Engineer: A methionine sits on a strand of the target, with the binder modeled against it. The target is an Lrp/AsnC family transcriptional regulator from Paracoccus, possibly just one domain, and the binder is a 64-residue minibinder.

Target sequence: MPDATDLRILRQLLADPDASNALLAERAGVTAASLWRRLEKMSETGVISAVQNQIDWRALGWEVQVSLRFTLDKTEPRAFDEFMAAARKVPEVTEIQTFLGSVDLRLSVIARDMAHWQQIYRDRILTLPHVSDSDALMLVSTIKDSQEMAL

Starting binder: SIEEYLRQARIFRDKDGNVYFRGSRELQLEADIVSIKPSKKKPNHYDVTWLVNGKLVIKSYEVQ

How do they meet?

Analyst: That methionine is Met138, and any residue numbered above 64 is likewise the target's. The binder's second strand pairs with Met138, Val140 and Ser141 through backbone hydrogen bonds, while its Gln28 and Ile33 reach a target helix carrying Met114, Trp117 and Tyr121. All the complexes are computed models, and the binding outcomes are predictions drawn from them, not measurements.

Engineer: Arg25, in the binder's second helix, grazes Tyr121, Leu126 and Ser134. What does p.Arg25Tyr do?

Analyst: Predicted binding is weaker, and the parent, meaning the best design so far, stays. The variant has no reliable pose. A rigid ring may fit less easily than flexible arginine.

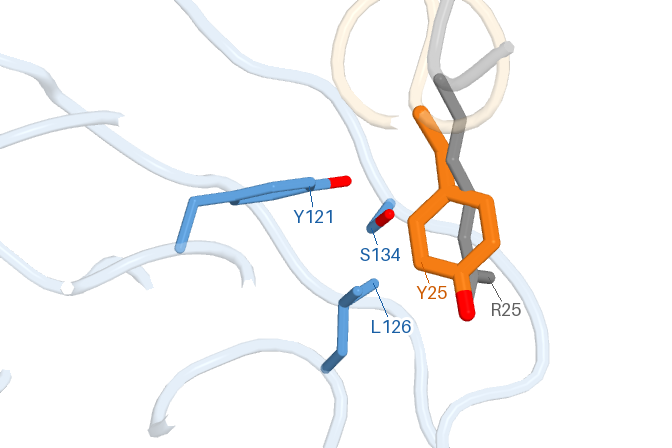
p.Arg25Tyr beside Tyr121, Leu126 and Ser134, with the old side chain gray, the new one orange and target residues blue. In every panel, a dashed line is a polar contact in that particular model; the description keeps to bonds found in a majority of the models.

Engineer: What about p.Leu29Gln+p.Ile33Thr? Leu29, in the same helix, brushes Tyr121 and Leu126, and Ile33, in the third strand, rests on Met114 and Met138.

Analyst: Computed binding is about level, so neither is kept. Gln29 settles against Tyr121 and Leu126, but the shorter Thr33 reaches only Met114, and binder Arg22 stops packing against Asp135. Gains and losses may cancel.

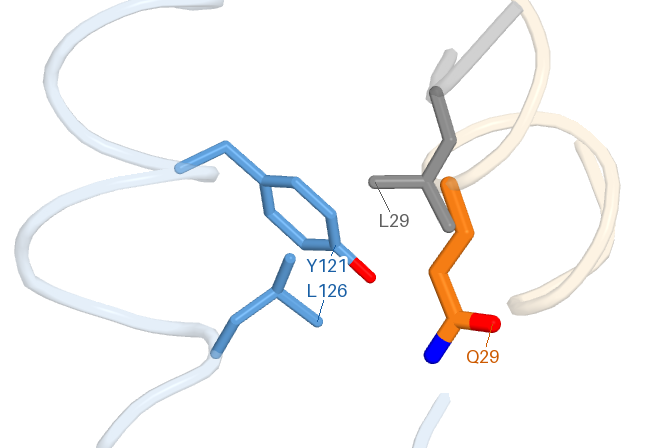
p.Leu29Gln with target Tyr121 and Leu126.

Engineer: In the binder's loops, Asp16 skims Ile143 and Ala31 skims Gln118. How does p.Asp16Ile+p.Ala31Pro fare?

Analyst: Expected affinity is essentially unchanged, and the parent stands. Both new residues remain peripheral, which probably explains the tolerance, although binder Gln28 slips off Tyr121.

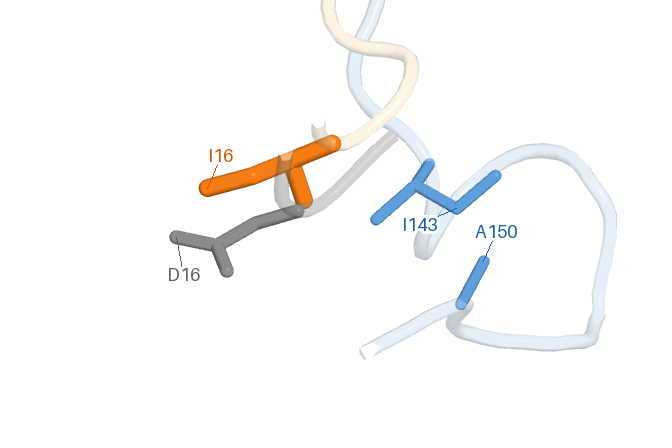
p.Asp16Ile with target Ile143 and Ala150.

Engineer: Phe21, in the pairing strand, bonds to the backbone of Met138 and lies against its side chain. What happens with p.Phe21Tyr?

Analyst: Computed binding goes up sharply, and this becomes the parent. Tyr21 keeps the same contacts, while binder Asn18 stops leaning on Thr142. The added hydroxyl may suit a partly exposed ring, but the contacts don't explain the gain.

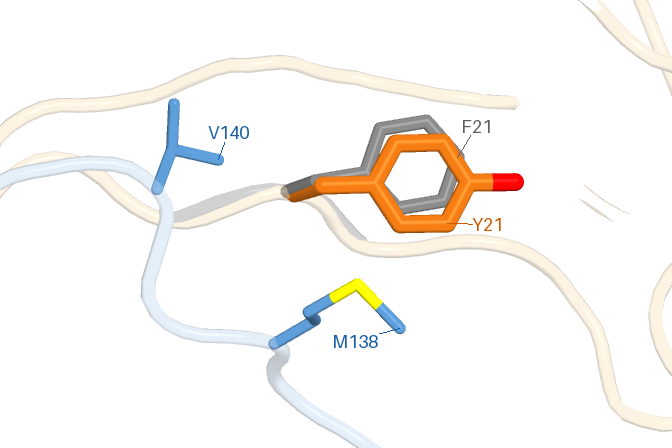
p.Phe21Tyr with target Met138 and Val140.

Engineer: Then p.Leu6Phe+p.Tyr21Leu? Leu6, in the first helix, has no steady contact with the target, and Tyr21 covers Met138.

Analyst: Predicted binding is much weaker, so both are dropped. The complex cannot be placed with confidence. Phe6 might crowd the binder's fold, or Leu21 might leave Met138 poorly covered; this variant cannot separate them.

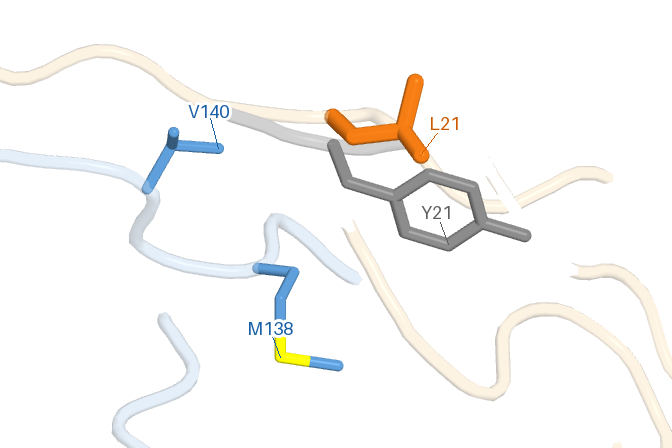
p.Tyr21Leu with target Met138 and Val140.

Engineer: In this parent Leu29 packs against Tyr121 and Leu126, which Arg25 only grazes, along with Ser134. What of p.Arg25Lys+p.Leu29Lys?

Analyst: The pair is expected to reduce affinity and is not kept. Lys25 gains a salt bridge to Asp133 and a hydrogen bond to the Ser132 backbone, and Asn18 regains Thr142, but Lys29 holds only Leu126. Exposed polar contacts may not repay the lost nonpolar packing.

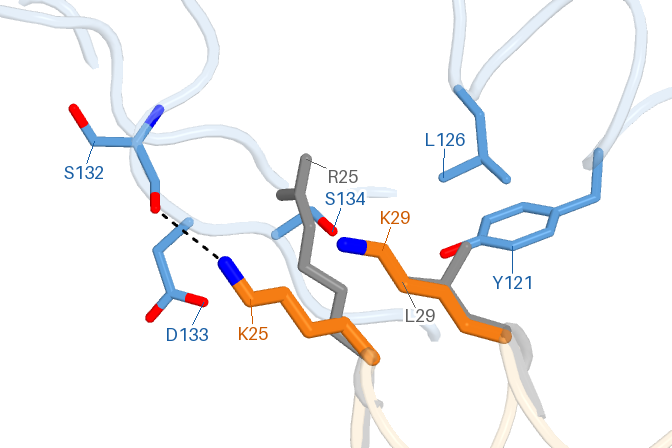
p.Arg25Lys+p.Leu29Lys with target Tyr121, Leu126, Ser132, Asp133 and Ser134, the old binder overlaid on the new pose.

Engineer: Tyr46, in the binder's fourth strand, rests on Val140. What does p.Tyr46Glu give?

Analyst: A large fall in computed binding, so tyrosine stays. No dependable pose emerges. A carboxylate is probably a poor neighbor for valine's nonpolar side chain.

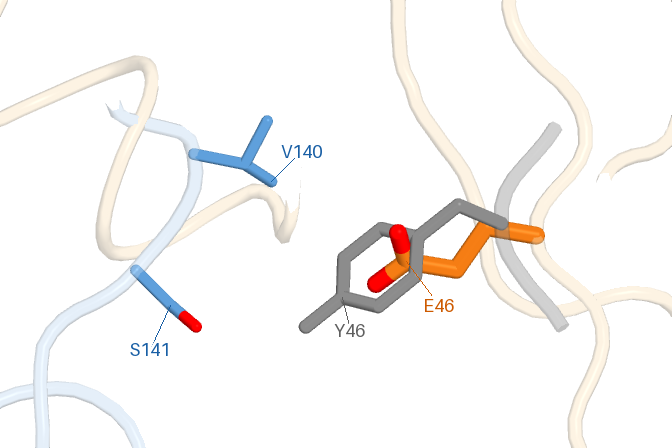
p.Tyr46Glu with target Val140 and Ser141, the variant overlaid on the earlier pose.

Engineer: And p.Tyr46Ile, at that same contact with Val140?

Analyst: Predicted binding is again far weaker, the pose is uncertain, and the parent holds. Hydrophobicity alone seems insufficient. The ring's reach or flat shape may matter, either to the target or to the binder's own fold.

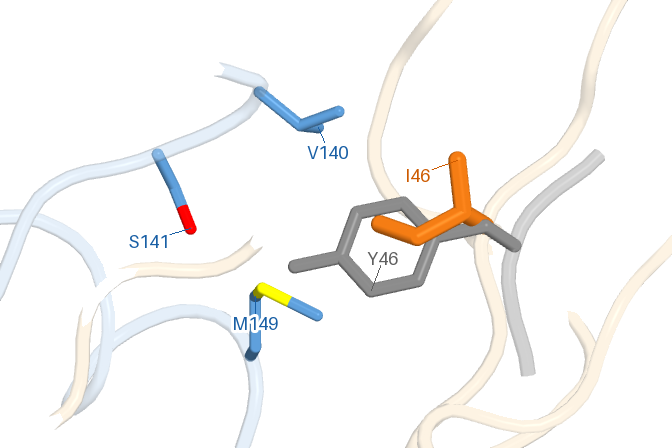
p.Tyr46Ile with target Val140, Ser141 and Met149.

Engineer: Asp32, in the third strand, touches Gln118 and forms a salt bridge with Arg122. Arg25 has its light contacts around Tyr121. How does p.Arg25Val+p.Asp32Glu do?

Analyst: Computed binding goes down steeply, and the variant is set aside without a trustworthy pose. Branched valine tends to disfavor helices, and the longer glutamate could misplace the charge, so either may contribute.

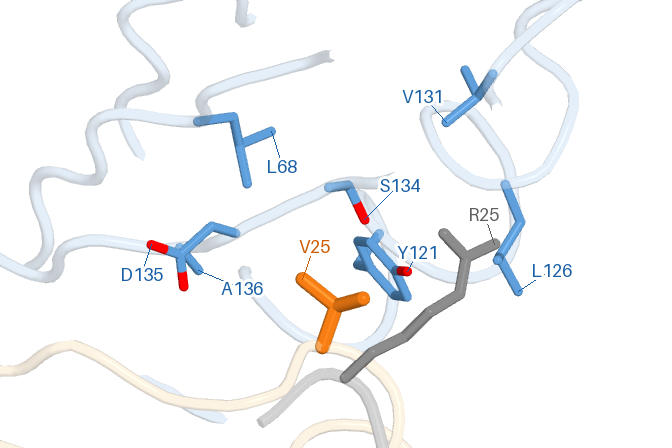
p.Arg25Val with target residues including Tyr121, Leu126, Val131 and Ser134.

Engineer: Consider p.Ile11Arg+p.Tyr21Gln. Ile11, in the first strand, just reaches Val140, and Tyr21 lies on Met138.

Analyst: Together they are expected to reduce affinity greatly, and neither carries forward. The model finds no convincing arrangement. Both put polar groups by a nonpolar patch, a plausible cause, though the blame can't be divided.

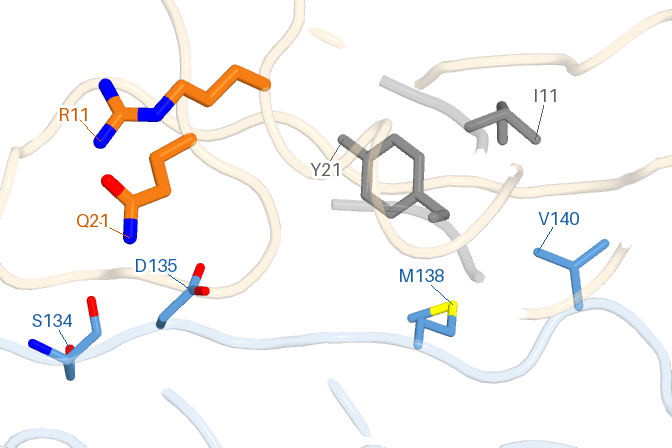
p.Ile11Arg+p.Tyr21Gln with target Ser134, Asp135, Met138 and Val140, the variant overlaid on the earlier pose.

Engineer: Tyr20, also in the pairing strand, lies across Met138 and Leu139. What follows from p.Tyr20Ile?

Analyst: Much weaker predicted binding, so Tyr20 remains. The docking becomes uncertain. Isoleucine suits strands, but probably cannot span the surface that the ring covers.

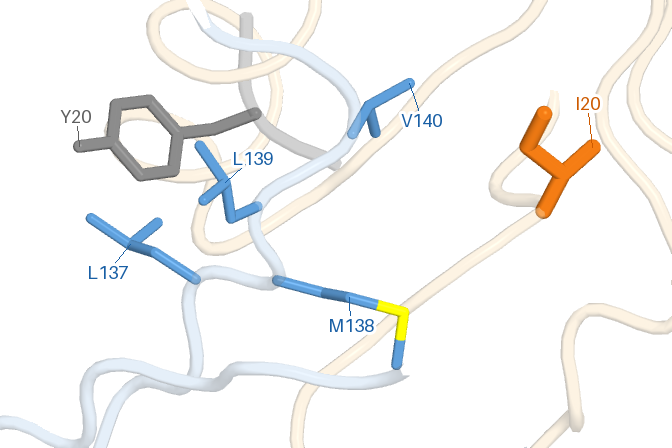
p.Tyr20Ile with target Leu137 through Val140, the variant overlaid on the earlier pose.

Engineer: What about p.Leu29Lys+p.Asp32Glu, with Leu29 on Tyr121 and Leu126, and Asp32 against Gln118 and bridged to Arg122?

Analyst: Computed binding goes down, leaving the parent in place. Lys29 keeps both neighbors and Arg25 picks up Val131, but Glu32 retains Gln118 without the salt bridge. That loss may matter, as may the new charge beside Leu126.

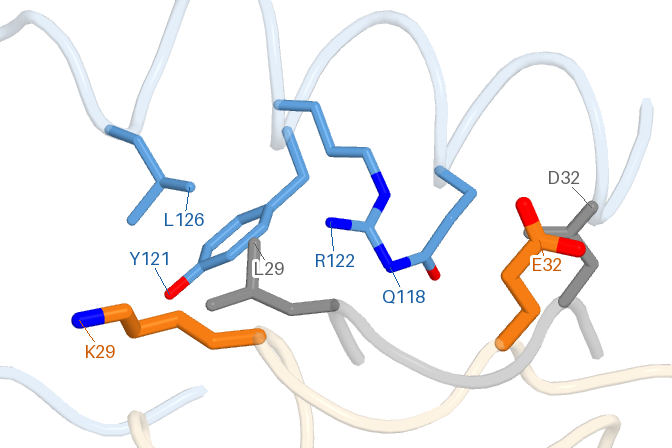
p.Leu29Lys+p.Asp32Glu with target Gln118, Tyr121, Arg122 and Leu126.

Engineer: Gly17, at the start of the pairing strand, brushes Ile143, and Arg25 brushes Tyr121, Leu126 and Ser134. How does p.Gly17Ala+p.Arg25Lys compare?

Analyst: Predicted binding is far weaker, and both are discarded. Ala17 still brushes Ile143, while Lys25 no longer reaches Leu126, too small a shift to explain the drop. Glycine may permit a backbone turn that alanine strains, though that change isn't isolated.

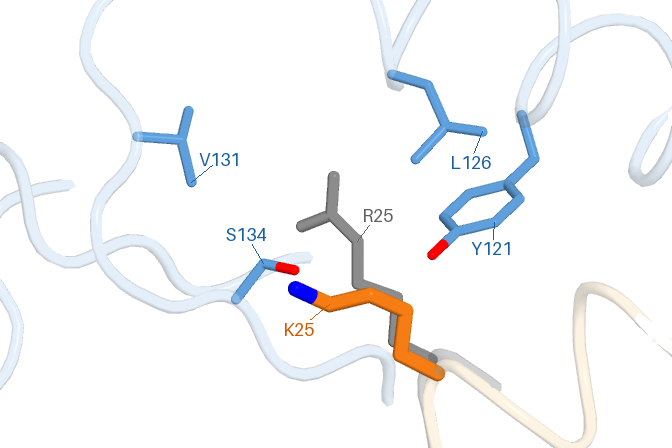
p.Arg25Lys with target Tyr121, Leu126, Val131 and Ser134.

Engineer: Take p.Ala31Ser+p.Tyr46Val. Ala31 skims Gln118, and Tyr46 sits on Val140.

Analyst: Expected affinity falls a long way, so the parent stays. Ser31 and Val46 keep those contacts, but Asp32 stops packing against Gln118 and binder Ile36 shifts from Met114 to Met138. Given the other results at position 46, the missing ring is the likelier cause.

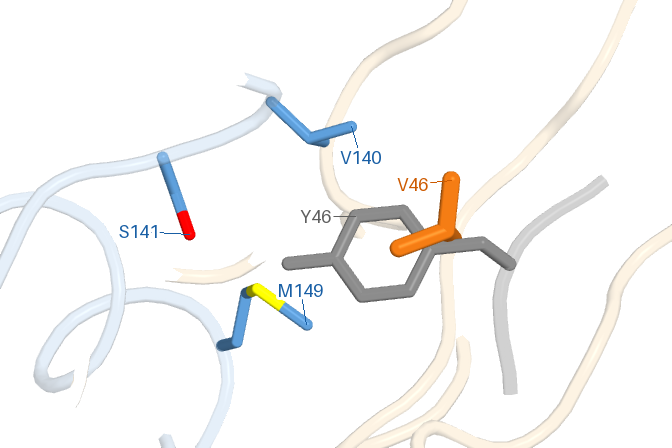
p.Tyr46Val with target Val140, Ser141 and Met149.

Engineer: Phe12, in the first strand, packs against Leu137. What does p.Phe12Trp do?

Analyst: Computed binding drops substantially, and Phe12 is retained. Trp12 still meets Leu137 and Asn18 gains Leu139, but Arg22 loses Leu137 and Gln28 comes off Trp117. The larger ring seems to displace other parts of the interface.

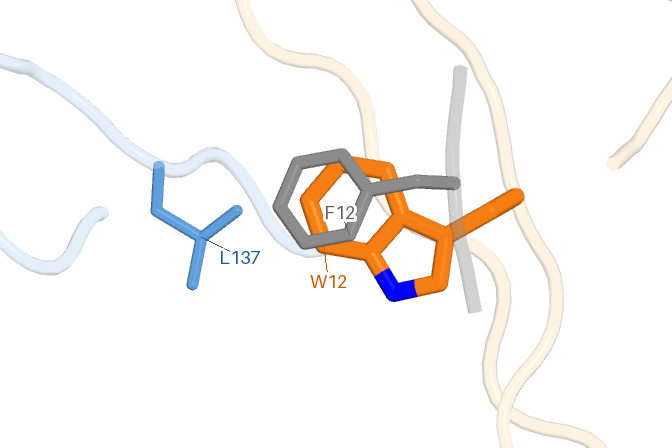
p.Phe12Trp with target Leu137.

Engineer: And p.Ile11Phe next door, where isoleucine scarcely touches Val140?

Analyst: It is expected to reduce affinity and isn't adopted. Phe11 packs against Val140, and binder Gly23 gains a backbone bond to Ala136, yet Gln28 again leaves Trp117. Extra bulk may tilt the binder away from the target helix.

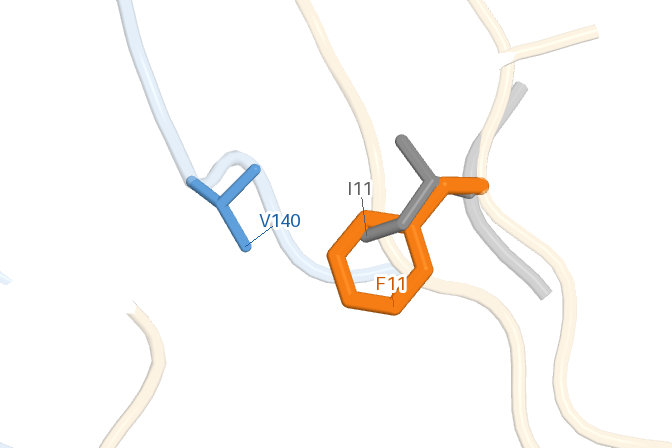
p.Ile11Phe with target Val140.

Engineer: Tyr21 bonds to and covers Met138, while Gly23, farther along the strand, barely reaches Ala136. What about p.Tyr21Leu+p.Gly23Ile?

Analyst: Predicted binding is stronger, making this the new parent. Leu21 keeps the backbone bond but gives up the packing on Met138, which Ile23 now supplies. Ile23 also bonds to the Ala136 backbone, and Arg25 pairs with the Ser134 backbone, though the salt bridge from Asp32 to Arg122 is lost. Isoleucine favors strands more than glycine does, so it plausibly extends the pairing. That could be why Leu21 fares differently here than alongside Phe6, but neither change appears alone.

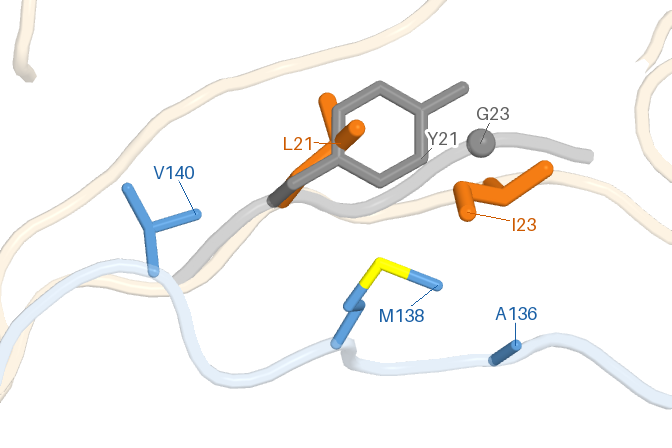
p.Tyr21Leu+p.Gly23Ile with target Ala136, Met138 and Val140, the old binder overlaid on the new pose.

Engineer: Ile23 now holds Ala136 and Met138, and Ile36, in the third strand, rests on Val140. How does p.Ile23Asn+p.Ile36Arg fare?

Analyst: Computed binding goes down heavily, so both isoleucines stay. Asn23 keeps the backbone bond but loses Met138, and Gln28 loses its hydrogen bond to Trp117. Arg36 spreads over Met114, Met138 and Val140 and bonds to the Leu139 backbone, and Asp32 regains Arg122. Polar groups on this nonpolar patch probably cost more than the added contacts return.

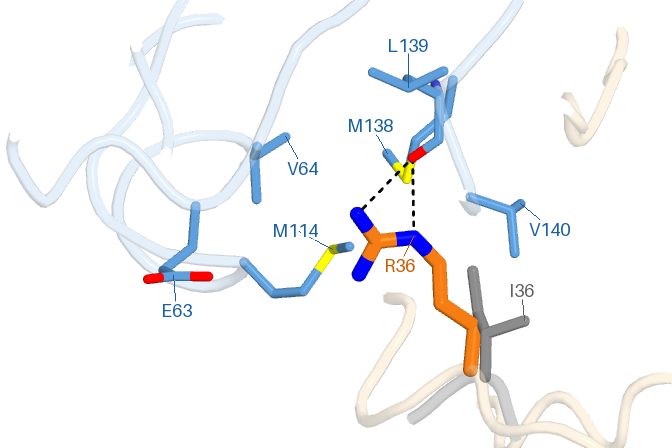
p.Ile36Arg with target residues including Met114, Met138, Leu139 and Val140.

Engineer: Asn18, early in the pairing strand, leans on Thr142 and bonds to the Ile143 backbone. What happens with p.Asn18Ser?

Analyst: Predicted binding hardly moves, and the parent is kept. Ser18 makes only glancing contact with Leu139, Ser141, Thr142 and Ile143, suggesting that asparagine's hydrogen bond contributes little.

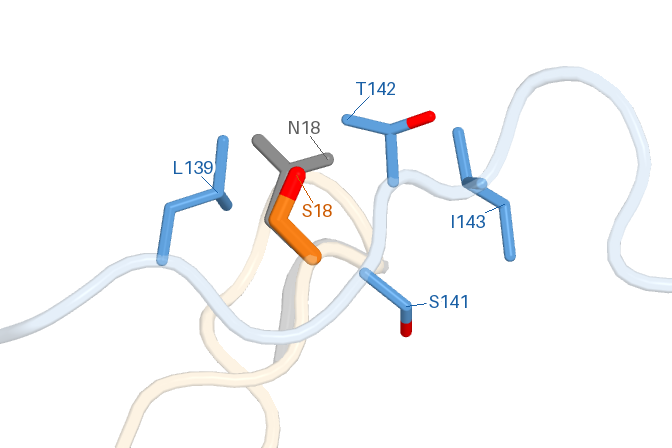
p.Asn18Ser with target Leu139, Ser141, Thr142 and Ile143.

Engineer: Which design comes out best overall?

Analyst: The one carrying p.Phe21Leu+p.Gly23Ile relative to the start, reached by way of Tyr21. Its predicted binding is far stronger than the starting design's, and its interface is modeled with confidence.

Final binder: SIEEYLRQARIFRDKDGNVYLRISRELQLEADIVSIKPSKKKPNHYDVTWLVNGKLVIKSYEVQ

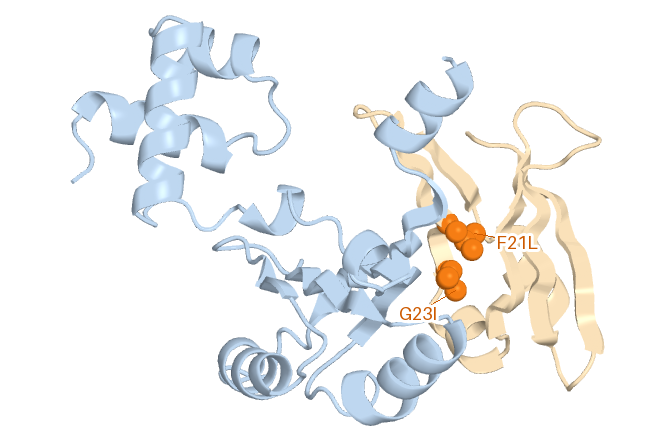
The whole final complex, with the target pale blue, the binder pale orange and side chains that differ from the start as orange spheres.

Engineer: So what does this target want from a binder?

Analyst: The predictions favor extended backbone pairing along the target strand, with binder Val19 on Val140 and Ser141, Leu21 on Met138, Ile23 on Ala136 and Arg25 on Ser134. They favor nonpolar cover for Met138, from tyrosine at 21 or, better, leucine there together with isoleucine at 23. Aromatic rings are preferred at 20, over Leu137 through Leu139, and at 46, over Val140, with phenylalanine at 12 against Leu137. Ile36 adds cover for Val140, and Arg22 forms a salt bridge with Asp135. Toward the target's helical side, the best model keeps Gln28 on Trp117, Leu29 on Tyr121 and Leu126, Asp32 on Gln118 and Ile33 on Met114.

Positions 16, 18 and 31 look tolerant of some changes. The predictions argue against extra bulk at 11 and 12, losing the rings at 20 and 46, and polar side chains against Met138 and Val140. Every variant replacing Arg25 also has weaker predicted binding, though most carry a second change. Above all, they disfavor adding local contacts at the expense of existing packing on the target's strand and helix.